# Editing a helical minibinder against a fungal CENP-V/GFA domain

How can a small helical protein grip a surface that mixes aromatic strands with polar, charged loops? It must cover the nonpolar rings while supplying partners for any polar groups it buries. This site belongs to a CENP-V/GFA domain-containing protein from Agaricales, and the binder has 66 residues, arranged as two helices and a short tail.

Target: MSGSSQQPKYHGSCLCGAVEYGLTGEAFTHLVCHCVNCQKVTGTAFASNVFFNKEQVSVTKGKEALKEYADPHTQSGKPYRRAFCGECGSFVLGFPEQNPKIAIVASGSLDAEFQGKWAPTKEFYDHTKRAWLPKIPIGGDAKL

Starting binder: DPEREAREKSYARQAEEIFEAARRHIAEAIEEARRKGGLTPGELIERIERILDRALILLQAAHIFQ

In silico complex, binder last:
């Protein structure tokens, strides 16, 4: 974690504040996923997944309180490591073993002033999308 | 199997959208390289590499979560 731009520009945390993370630079995309795994881990209708390069994400407080569940039940055959606060249970980060250069931020864990920063660019698993949800507005393209 | 069929149809649609977006961005980069004062050949190569790498991440994303 070094260089002229390594001061985090964006921040997030778990519900209880024991775990904090910082982000340098911009997200590359925001994907809404309606799959059953995402519904279960969030306890709501979908997961709101904001994608960064792993080097952009640093755990700045409470790394020892951050716990992971390496979920093996994926179509890729490689685990998706879902990271949550061991004190309060908040899902905050994800680390896909299929592509270890990527870190995923649970958008709900972003500090409030940043939660609208990156609009969703795609929805996945629309066939398990809850019927009571309207179509989610899609912002700009992913930064390809 | 209806569940499998629905999942495969959803993935195919997503993949088509991702490929179209990648094609569009590559075409834009090529056009920029053709302009006077635009991208150098090295910059064009780097841009295309980034576009393809990011498209791959999006294609993988459907299989990361479930």
């Amino acid at each position: 974690m070094s260089g002229s731009s390594q001061q985090p520009k964006y921040h997030g945390s778990c519900l209880c504040g024991a775990v904090e993370y910082g982000l340098t630079g911009e997200a590359f995309t925001h994907l809404v996923c309606h799959c059953v795994n995402c519904q279960k881990v969030t306890g709501t209708a979908f997961a709101s997944n904001v994608f960064f390069n792993k080097e952009q994400v640093s755990v700045t407080k409470g790394k020892e309180a951050l716990k992971e569940y390496a979920d093996p039940h994926t179509q890729s055959g490689k685990p998706y490591r879902r990271a949550f606060c061991g004190e309060c249970g908040s899902f905050v980060l994800g680390f896909p073993e299929q592509n270890p250069k990527i870190a995923i931020v649970a958008s709900g864990s972003l500090d409030a002033e940043f939660q609208g920063k990156w609009a969703p660019t795609k929805e996945f698993y629309d066939h398990t999308k809850r019927a009571w949800l309207p179509k989610i507005p899609i912002g700009g393209d992913a930064k390809l | 199997d209806p569940e499998r069929e629905a999942r495969e149809k959803s993935y195919a649609r997503q993949a088509e959208e991702i490929f179209e977006a990648a094609r569009r961005h590559i075409a834009e980069a090529i056009e920029e390289a053709r302009r006077k004062g635009g991208l150098t050949p090295g910059e064009l190569i780097e841009r295309i590499e980034r576009i393809l790498d990011r498209a791959l991440i999006l294609l993988q994303a459907a299989h990361i979560f479930q």

All structures and binding effects here come from computation rather than measurement. Each design is made from, and compared with, the best so far, called the reference. Edited residues always belong to the binder, and the partners they contact belong to the target.

## Design 1: p.Ile57Asn, p.His63Lys

In helix 2, Ile57 rests on Phe28, Phe51 and Ile102, while His63 lies against Gln75 and Ser76. Binding is evaluated for p.Ile57Asn with p.His63Lys, which are predicted to hurt it. Lys63 keeps the same neighbors. Asn57 hydrogen-bonds to Asn99 but leaves both phenylalanines, probably a poor exchange on a nonpolar patch.

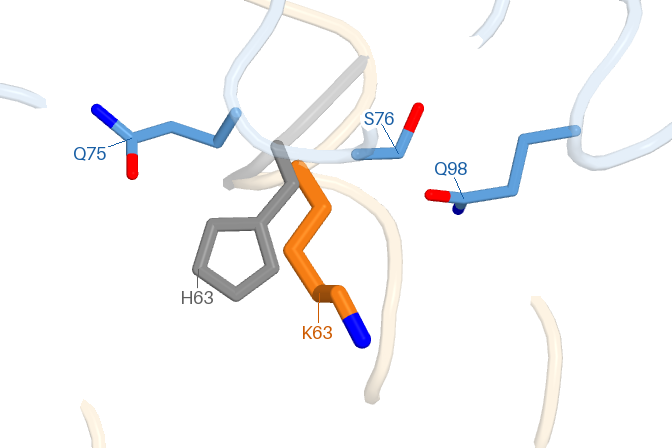
Edit p.His63Lys near target Gln75 and Ser76, with the old side chain gray, the new one orange and target residues blue. These views use one predicted model apiece and draw its polar contacts as dashes; the text goes by what most predictions agree on, which may be fewer bonds.

## Design 2: p.Gln14Leu, p.Phe65Met

Two changes are made: p.Gln14Leu and p.Phe65Met. Gln14, in helix 1, hydrogen-bonds to Lys122 and the Glu123 backbone; the tail's Phe65 sits among Cys33, Cys38, Asn49, Phe51, Tyr80 and Ile104. The predicted outcome for binding is a decline. Leu14 only packs, and Met65 reaches just Cys33, Asn49 and Phe124. A flexible chain may fill this pocket less well than a ring.

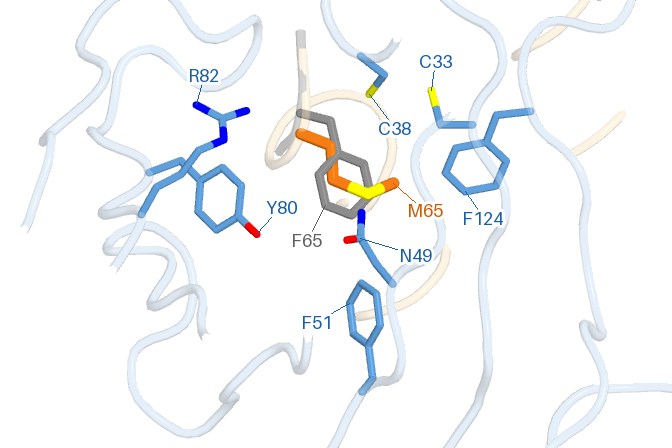
Edit p.Phe65Met with target Cys33, Asn49, Phe51 and Tyr80.

## Design 3: p.Glu17Trp, p.Ala22Pro, p.Gln66Val

Glu17 forms a salt bridge with Lys122, Ala22 grazes Leu144, and Gln66 hydrogen-bonds to the Val36 and Asn37 backbone. Our calculations indicate that p.Glu17Trp, p.Ala22Pro and p.Gln66Val together disfavor complex formation. No reliable pose emerges, so new contacts cannot be read. Proline may disrupt helix 1, but the cause remains uncertain.

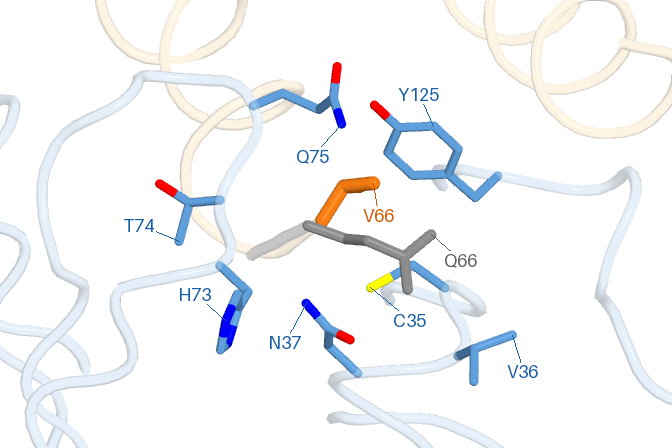
Edit p.Gln66Val with target Val36, Asn37 and Tyr125.

## Design 4: p.Ala61Gly, p.Ala62Ser

Both alanines touch Phe124. What p.Ala61Gly and p.Ala62Ser do to predicted binding is weaken it. Ser62 adds contact with Tyr125, but Gly61 nearly loses Phe124. Glycine removes a methyl group and may also loosen helix 2.

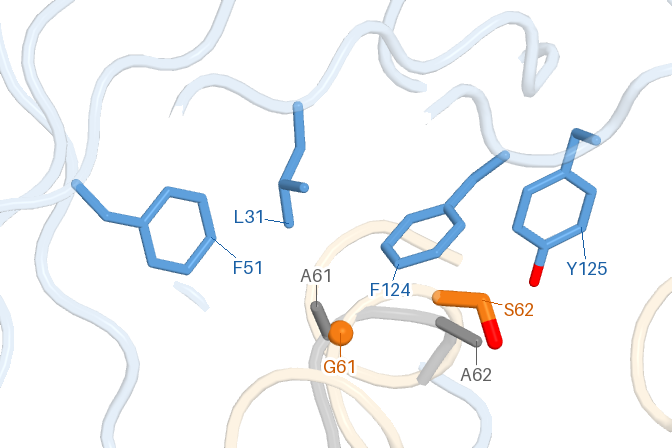
Edits p.Ala61Gly and p.Ala62Ser with target Phe124 and Tyr125.

## Design 5: p.Glu3Gln, p.Ile64Asn

Glu3 hydrogen-bonds to His127, and Ile64 lies on Tyr80 and Pro96. Binding is evaluated for p.Glu3Gln with p.Ile64Asn, which hurt it in the model. Gln3 has no stable partner, and Asn64 turns to hydrogen-bond with Thr74 and Ser76. These bonds probably fail to repay the lost nonpolar packing.

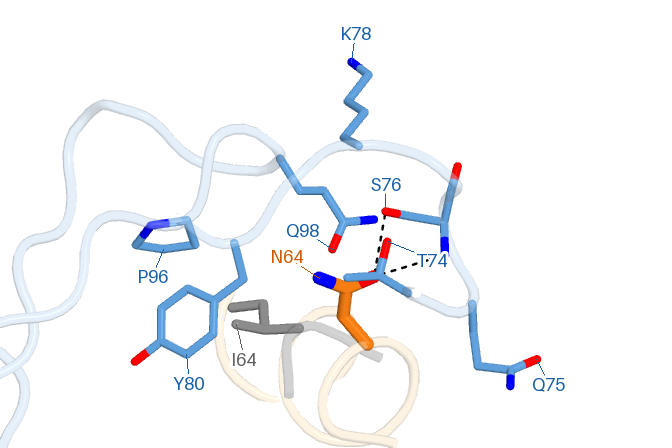
Edit p.Ile64Asn with target Thr74, Ser76, Tyr80 and Pro96.

## Design 6: p.Ile51Ala, p.Gln66Ser

The binder receives p.Ile51Ala and p.Gln66Ser. Ile51 touches Leu144, and Gln66 links the tail to Val36, Asn37, Gln75 and Tyr125. Computed binding declines. Ala51 hardly reaches Leu144; Ser66 bonds to Asn37 and Tyr125 but loses Val36 and Gln75. Both side chains may be too short.

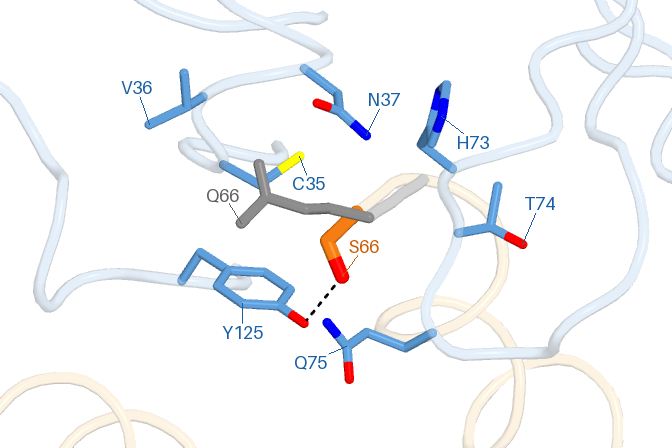
Edit p.Gln66Ser with target Val36, Asn37, Gln75 and Tyr125.

## Design 7: p.Ala6Leu, p.Phe65Tyr

Ala6 touches His127, while Phe65 fills its pocket and bonds through its backbone to Asn37 and Arg82. Our calculations indicate that p.Ala6Leu with p.Phe65Tyr disfavors the complex. Leu6 loses His127, and Tyr65 loses Tyr80, Ile104 and both backbone bonds. The pocket may lack room for a hydroxyl.

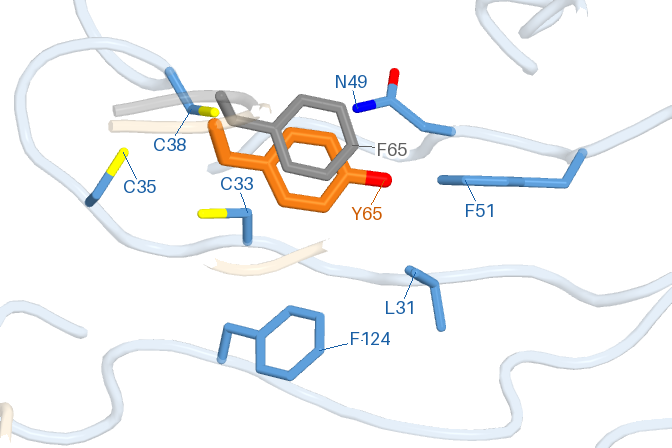
Edit p.Phe65Tyr with target Cys33, Cys38, Asn49 and Phe51.

## Design 8: p.Ser10Glu, p.Ala62Tyr

Ser10 hydrogen-bonds to Asp126, and Ala62 contacts Phe124 and, through its backbone, Tyr125. What p.Ser10Glu and p.Ala62Tyr do to predicted binding is strengthen it. Glu10 bonds to the backbone of Tyr125 and Asp126, and Tyr62 packs against both Phe124 and Tyr125. Longer reach and added aromatic surface could each contribute. This design becomes the reference.

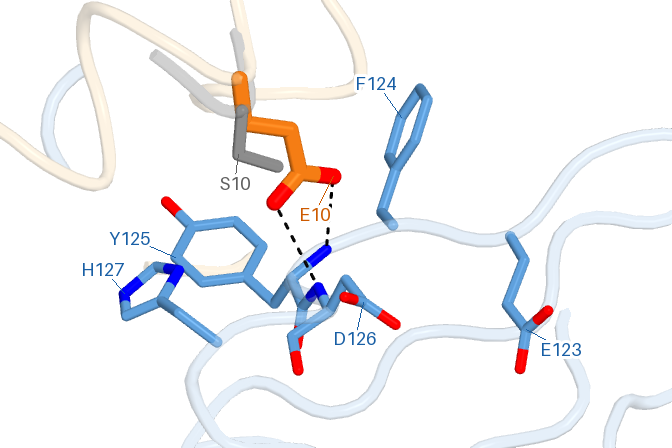
Edit p.Ser10Glu with target Tyr125, Asp126 and His127.

## Design 9: p.Glu3Asp, p.Tyr62Ala

Glu3 bonds to His127, and Tyr62 covers Phe124 and Tyr125. Binding is evaluated for p.Glu3Asp with p.Tyr62Ala, which are predicted to hurt it. Asp3 makes no lasting contact here, and Ala62 gives up the packing on Tyr125, suggesting that the ring is useful.

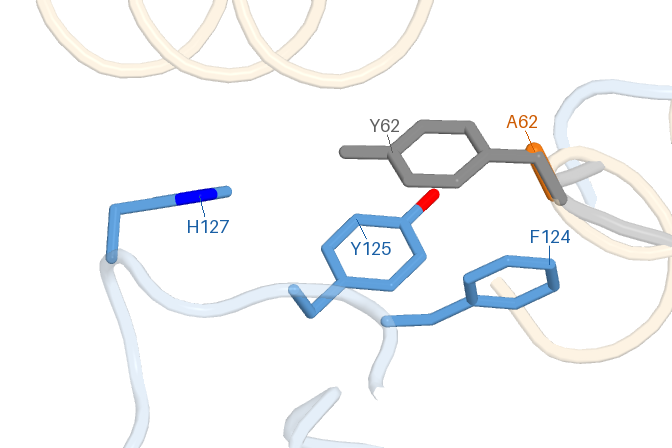
Edit p.Tyr62Ala with target Phe124 and Tyr125.

## Design 10: p.His25Gln, p.Tyr62Ala

Here p.His25Gln accompanies p.Tyr62Ala. His25 touches Asp141 and Leu144, and Tyr62 lies on its aromatic pair. The modelled outcome for binding is a decline. Gln25 gains bonds to the Ala142 and Leu144 backbone, but Ala62 again stops packing on Tyr125. The repetition implicates position 62, although neither design isolates it.

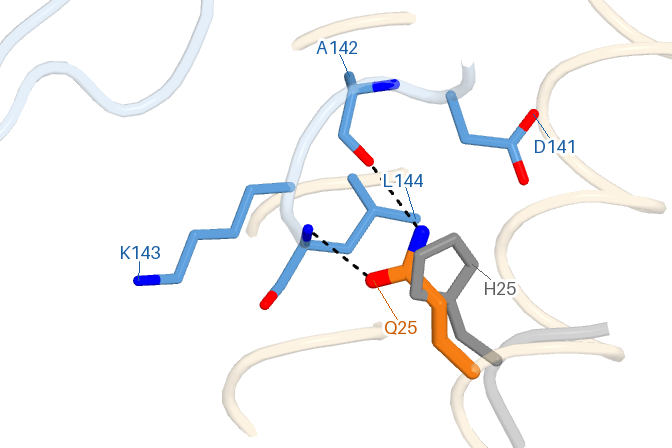
Edit p.His25Gln with target Asp141, Ala142 and Leu144.

## Design 11: p.Glu17Ser, p.Leu58Tyr

Glu17 pairs with Lys122, and Leu58 rests on Phe28 and Thr29. Our calculations indicate that p.Glu17Ser with p.Leu58Tyr disfavors association. Ser17 forfeits the salt bridge, while Tyr58 bonds to Thr29 and touches Lys122 but leaves Phe28. Either loss could matter.

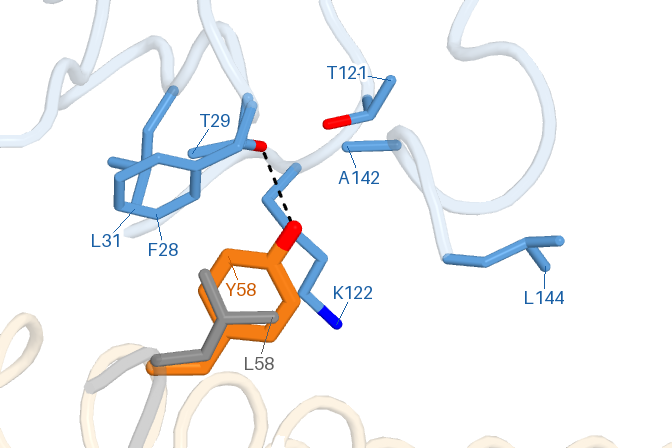
Edit p.Leu58Tyr with target Phe28, Thr29 and Lys122.

## Design 12: p.Arg7Phe, p.Gln14Tyr, p.Asp53Glu

Arg7 bonds to Gln75, Gln14 to Lys122 and Glu123, and Asp53 pairs with Lys101. What p.Arg7Phe, p.Gln14Tyr and p.Asp53Glu do to computed binding is weaken it. Glu53 preserves its salt bridge. Phe7 packs on Gln75 and Tyr125, and Tyr14 on Lys122 and Phe124, both without hydrogen bonds. The contacts do not single out a cause.

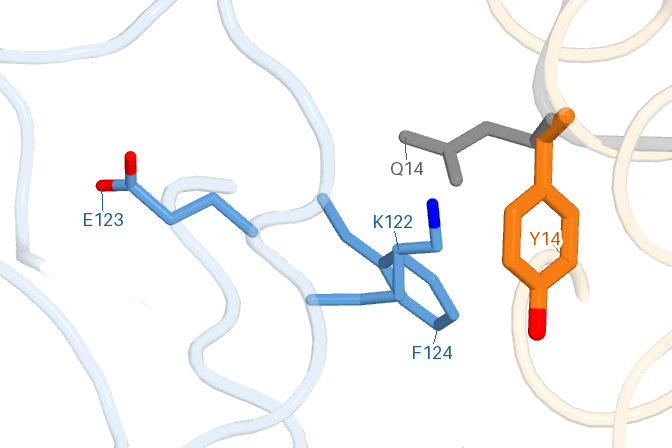
Edit p.Gln14Tyr with target Lys122, Glu123 and Phe124.

## Design 13: p.Arg54Ala, p.Ile57Ser

Arg54 spans Phe28 and Leu144 and bonds to the Lys143 backbone; Ile57 covers Phe28, Phe51 and Ile102. Binding is evaluated for p.Arg54Ala with p.Ile57Ser, which hurt it in the prediction. Ala54 retains only Leu144, and Ser57 touches Phe28 and bonds to Asn99. Small side chains probably leave this patch poorly covered.

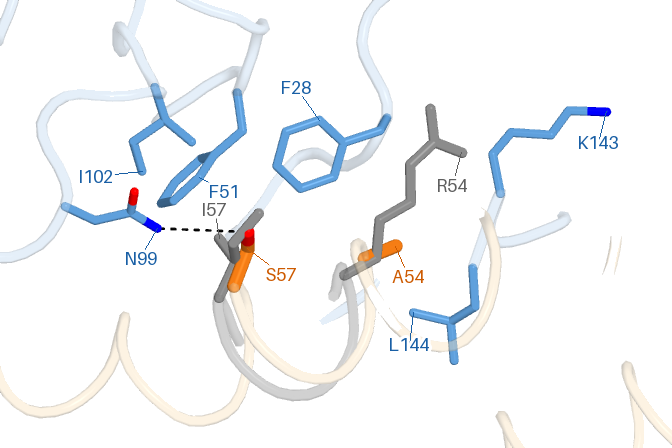
Edits p.Arg54Ala and p.Ile57Ser with target Phe28, Ile102 and Leu144.

## Design 14: p.Glu3Thr, p.Glu17Arg, p.Gln60Leu

Three changes are made: p.Glu3Thr, p.Glu17Arg and p.Gln60Leu. The original residues engage His127, Lys122, and Gln98 with Asn99, respectively. Predicted binding declines. Thr3 and Arg17 have no steady partners, and Leu60 makes only a backbone bond to Gln98. Repulsion between Arg17 and Lys122 may contribute.

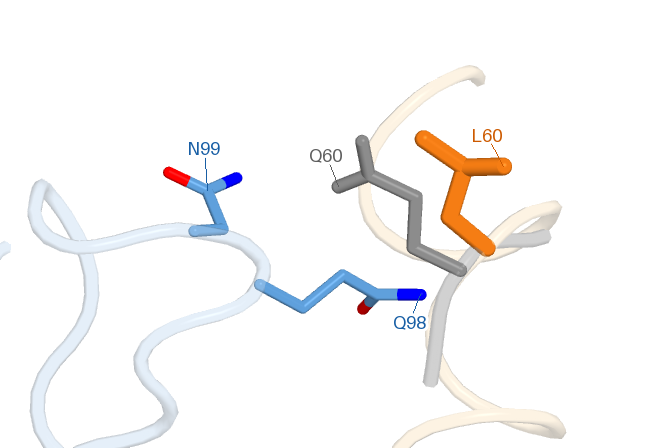
Edit p.Gln60Leu with target Gln98 and Asn99.

## Design 15: p.Gln14Pro, p.Ile18Ser, p.Arg54Asn

Gln14 and Ile18 both contact Lys122, and Arg54 bonds to the Lys143 backbone. Our calculations indicate that p.Gln14Pro, p.Ile18Ser and p.Arg54Asn strongly disfavor the complex. Pro14 keeps only Phe124, Ser18 scarcely reaches the target, and Asn54 loses the Lys143 bond. Proline within helix 1 plausibly compounds these losses.

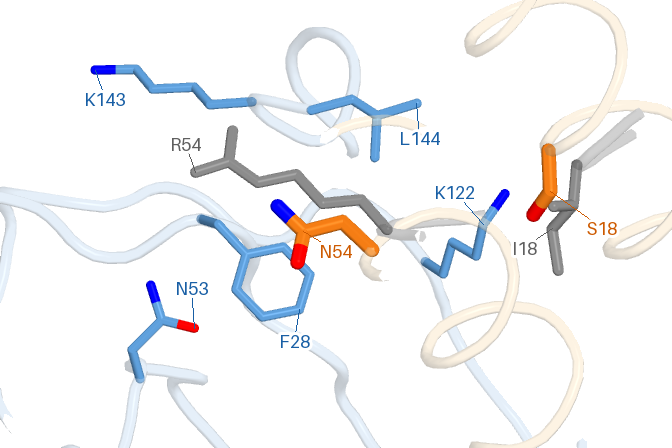
Edits p.Arg54Asn and p.Ile18Ser with target Phe28, Lys122 and Lys143.

## Design 16: p.Glu3Asp, p.Gln14Tyr, p.His63Phe

Glu3 bonds to His127, Gln14 to Lys122 and Glu123, and His63 lies along Gln75 and Ser76. What p.Glu3Asp, p.Gln14Tyr and p.His63Phe do to predicted binding is strengthen it. Asp3 touches His127, Tyr14 packs on Lys122 and Phe124, and Phe63 keeps its neighbors and the backbone bond to Ser76. Aromatic packing may help, and the Gln14 hydrogen bonds appear dispensable. Asp3 and Tyr14 each occur in an earlier losing design, so accompanying edits matter. All three enter the reference.

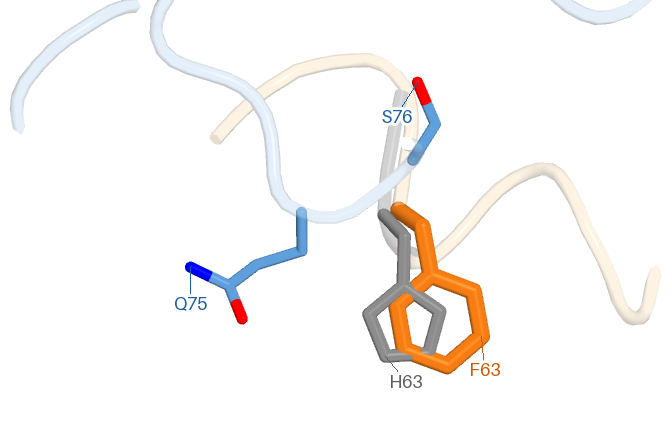
Edit p.His63Phe with target Gln75 and Ser76.

## Design 17: p.Ile57His, p.Leu58His, p.Gln66Tyr

Ile57 and Leu58 share Phe28, and Gln66 bonds to the Val36 and Asn37 backbone. Binding is evaluated for p.Ile57His, p.Leu58His and p.Gln66Tyr, which are predicted to hurt it greatly. The histidines keep the old neighbors, but Tyr66 loses its bonds to Val36, Asn37 and Tyr125. Burying polar rings and disturbing the tail are both plausible costs.

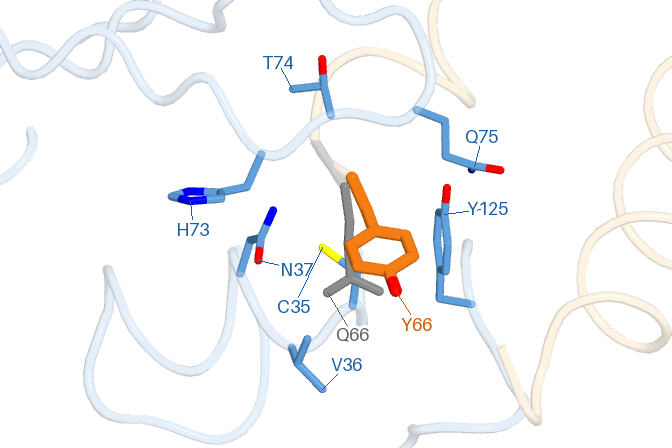
Edit p.Gln66Tyr with target Val36, Asn37, Gln75 and Tyr125.

## Design 18: p.Phe19Arg, p.Ala21Leu

Helix 1 receives p.Phe19Arg and p.Ala21Leu. Phe19 has no steady partner, and Ala21 only brushes Leu144. The predicted outcome for binding is an improvement. Leu21 packs against Asp141 and Leu144, plausibly closing a gap. Arg19 stays off the interface, though an indirect effect is possible. Both edits are kept.

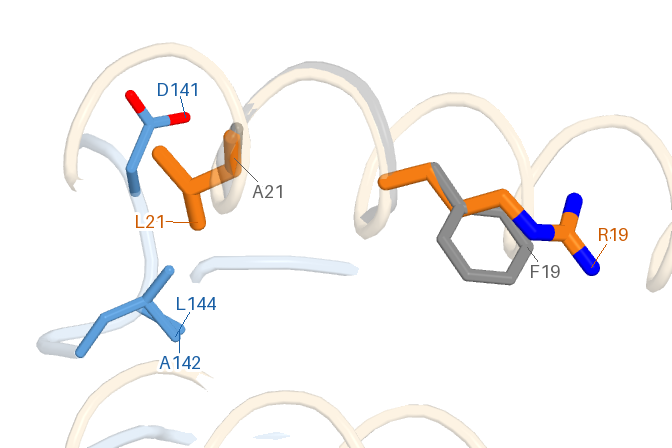
Edits p.Ala21Leu and p.Phe19Arg with target Asp141, Ala142 and Leu144.

## What the target asks of a binder

Design 18 is the best overall, with a confidently modelled interface and predicted binding far better than at the start. It carries p.Glu3Asp, p.Ser10Glu, p.Gln14Tyr, p.Phe19Arg, p.Ala21Leu, p.Ala62Tyr and p.His63Phe.

Final binder: DPDREAREKEYARYAEEIRELARRHIAEAIEEARRKGGLTPGELIERIERILDRALILLQAYFIFQ

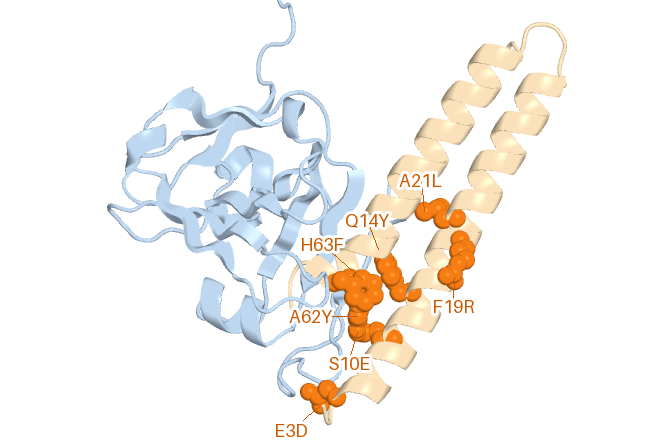
The final complex, with the target pale blue, the binder pale orange and side chains that differ from the start as orange spheres.

Because edits come in groups, preferences at single positions remain inferences. The predictions favor a binder tail with Phe65 in the pocket lined by target Cys33, Phe51 and Tyr80, and Gln66 bonded to the target's Val36 and Asn37 backbone. They favor aliphatic side chains at binder positions 57, 58 and 64 over the target's strands, and leucine at 21 against target Leu144. Aromatic rings suit binder positions 14 and 62 around target Phe124, and 63 beside target Gln75 and Ser76.

Among polar contacts, they favor binder Glu10 reaching the Tyr125 and Asp126 backbone, Glu17 pairing with Lys122, and Arg54 reaching the Lys143 backbone. They argue against proline or glycine within the helices, a positive charge facing target Lys122, and trading nonpolar packing for a new hydrogen bond.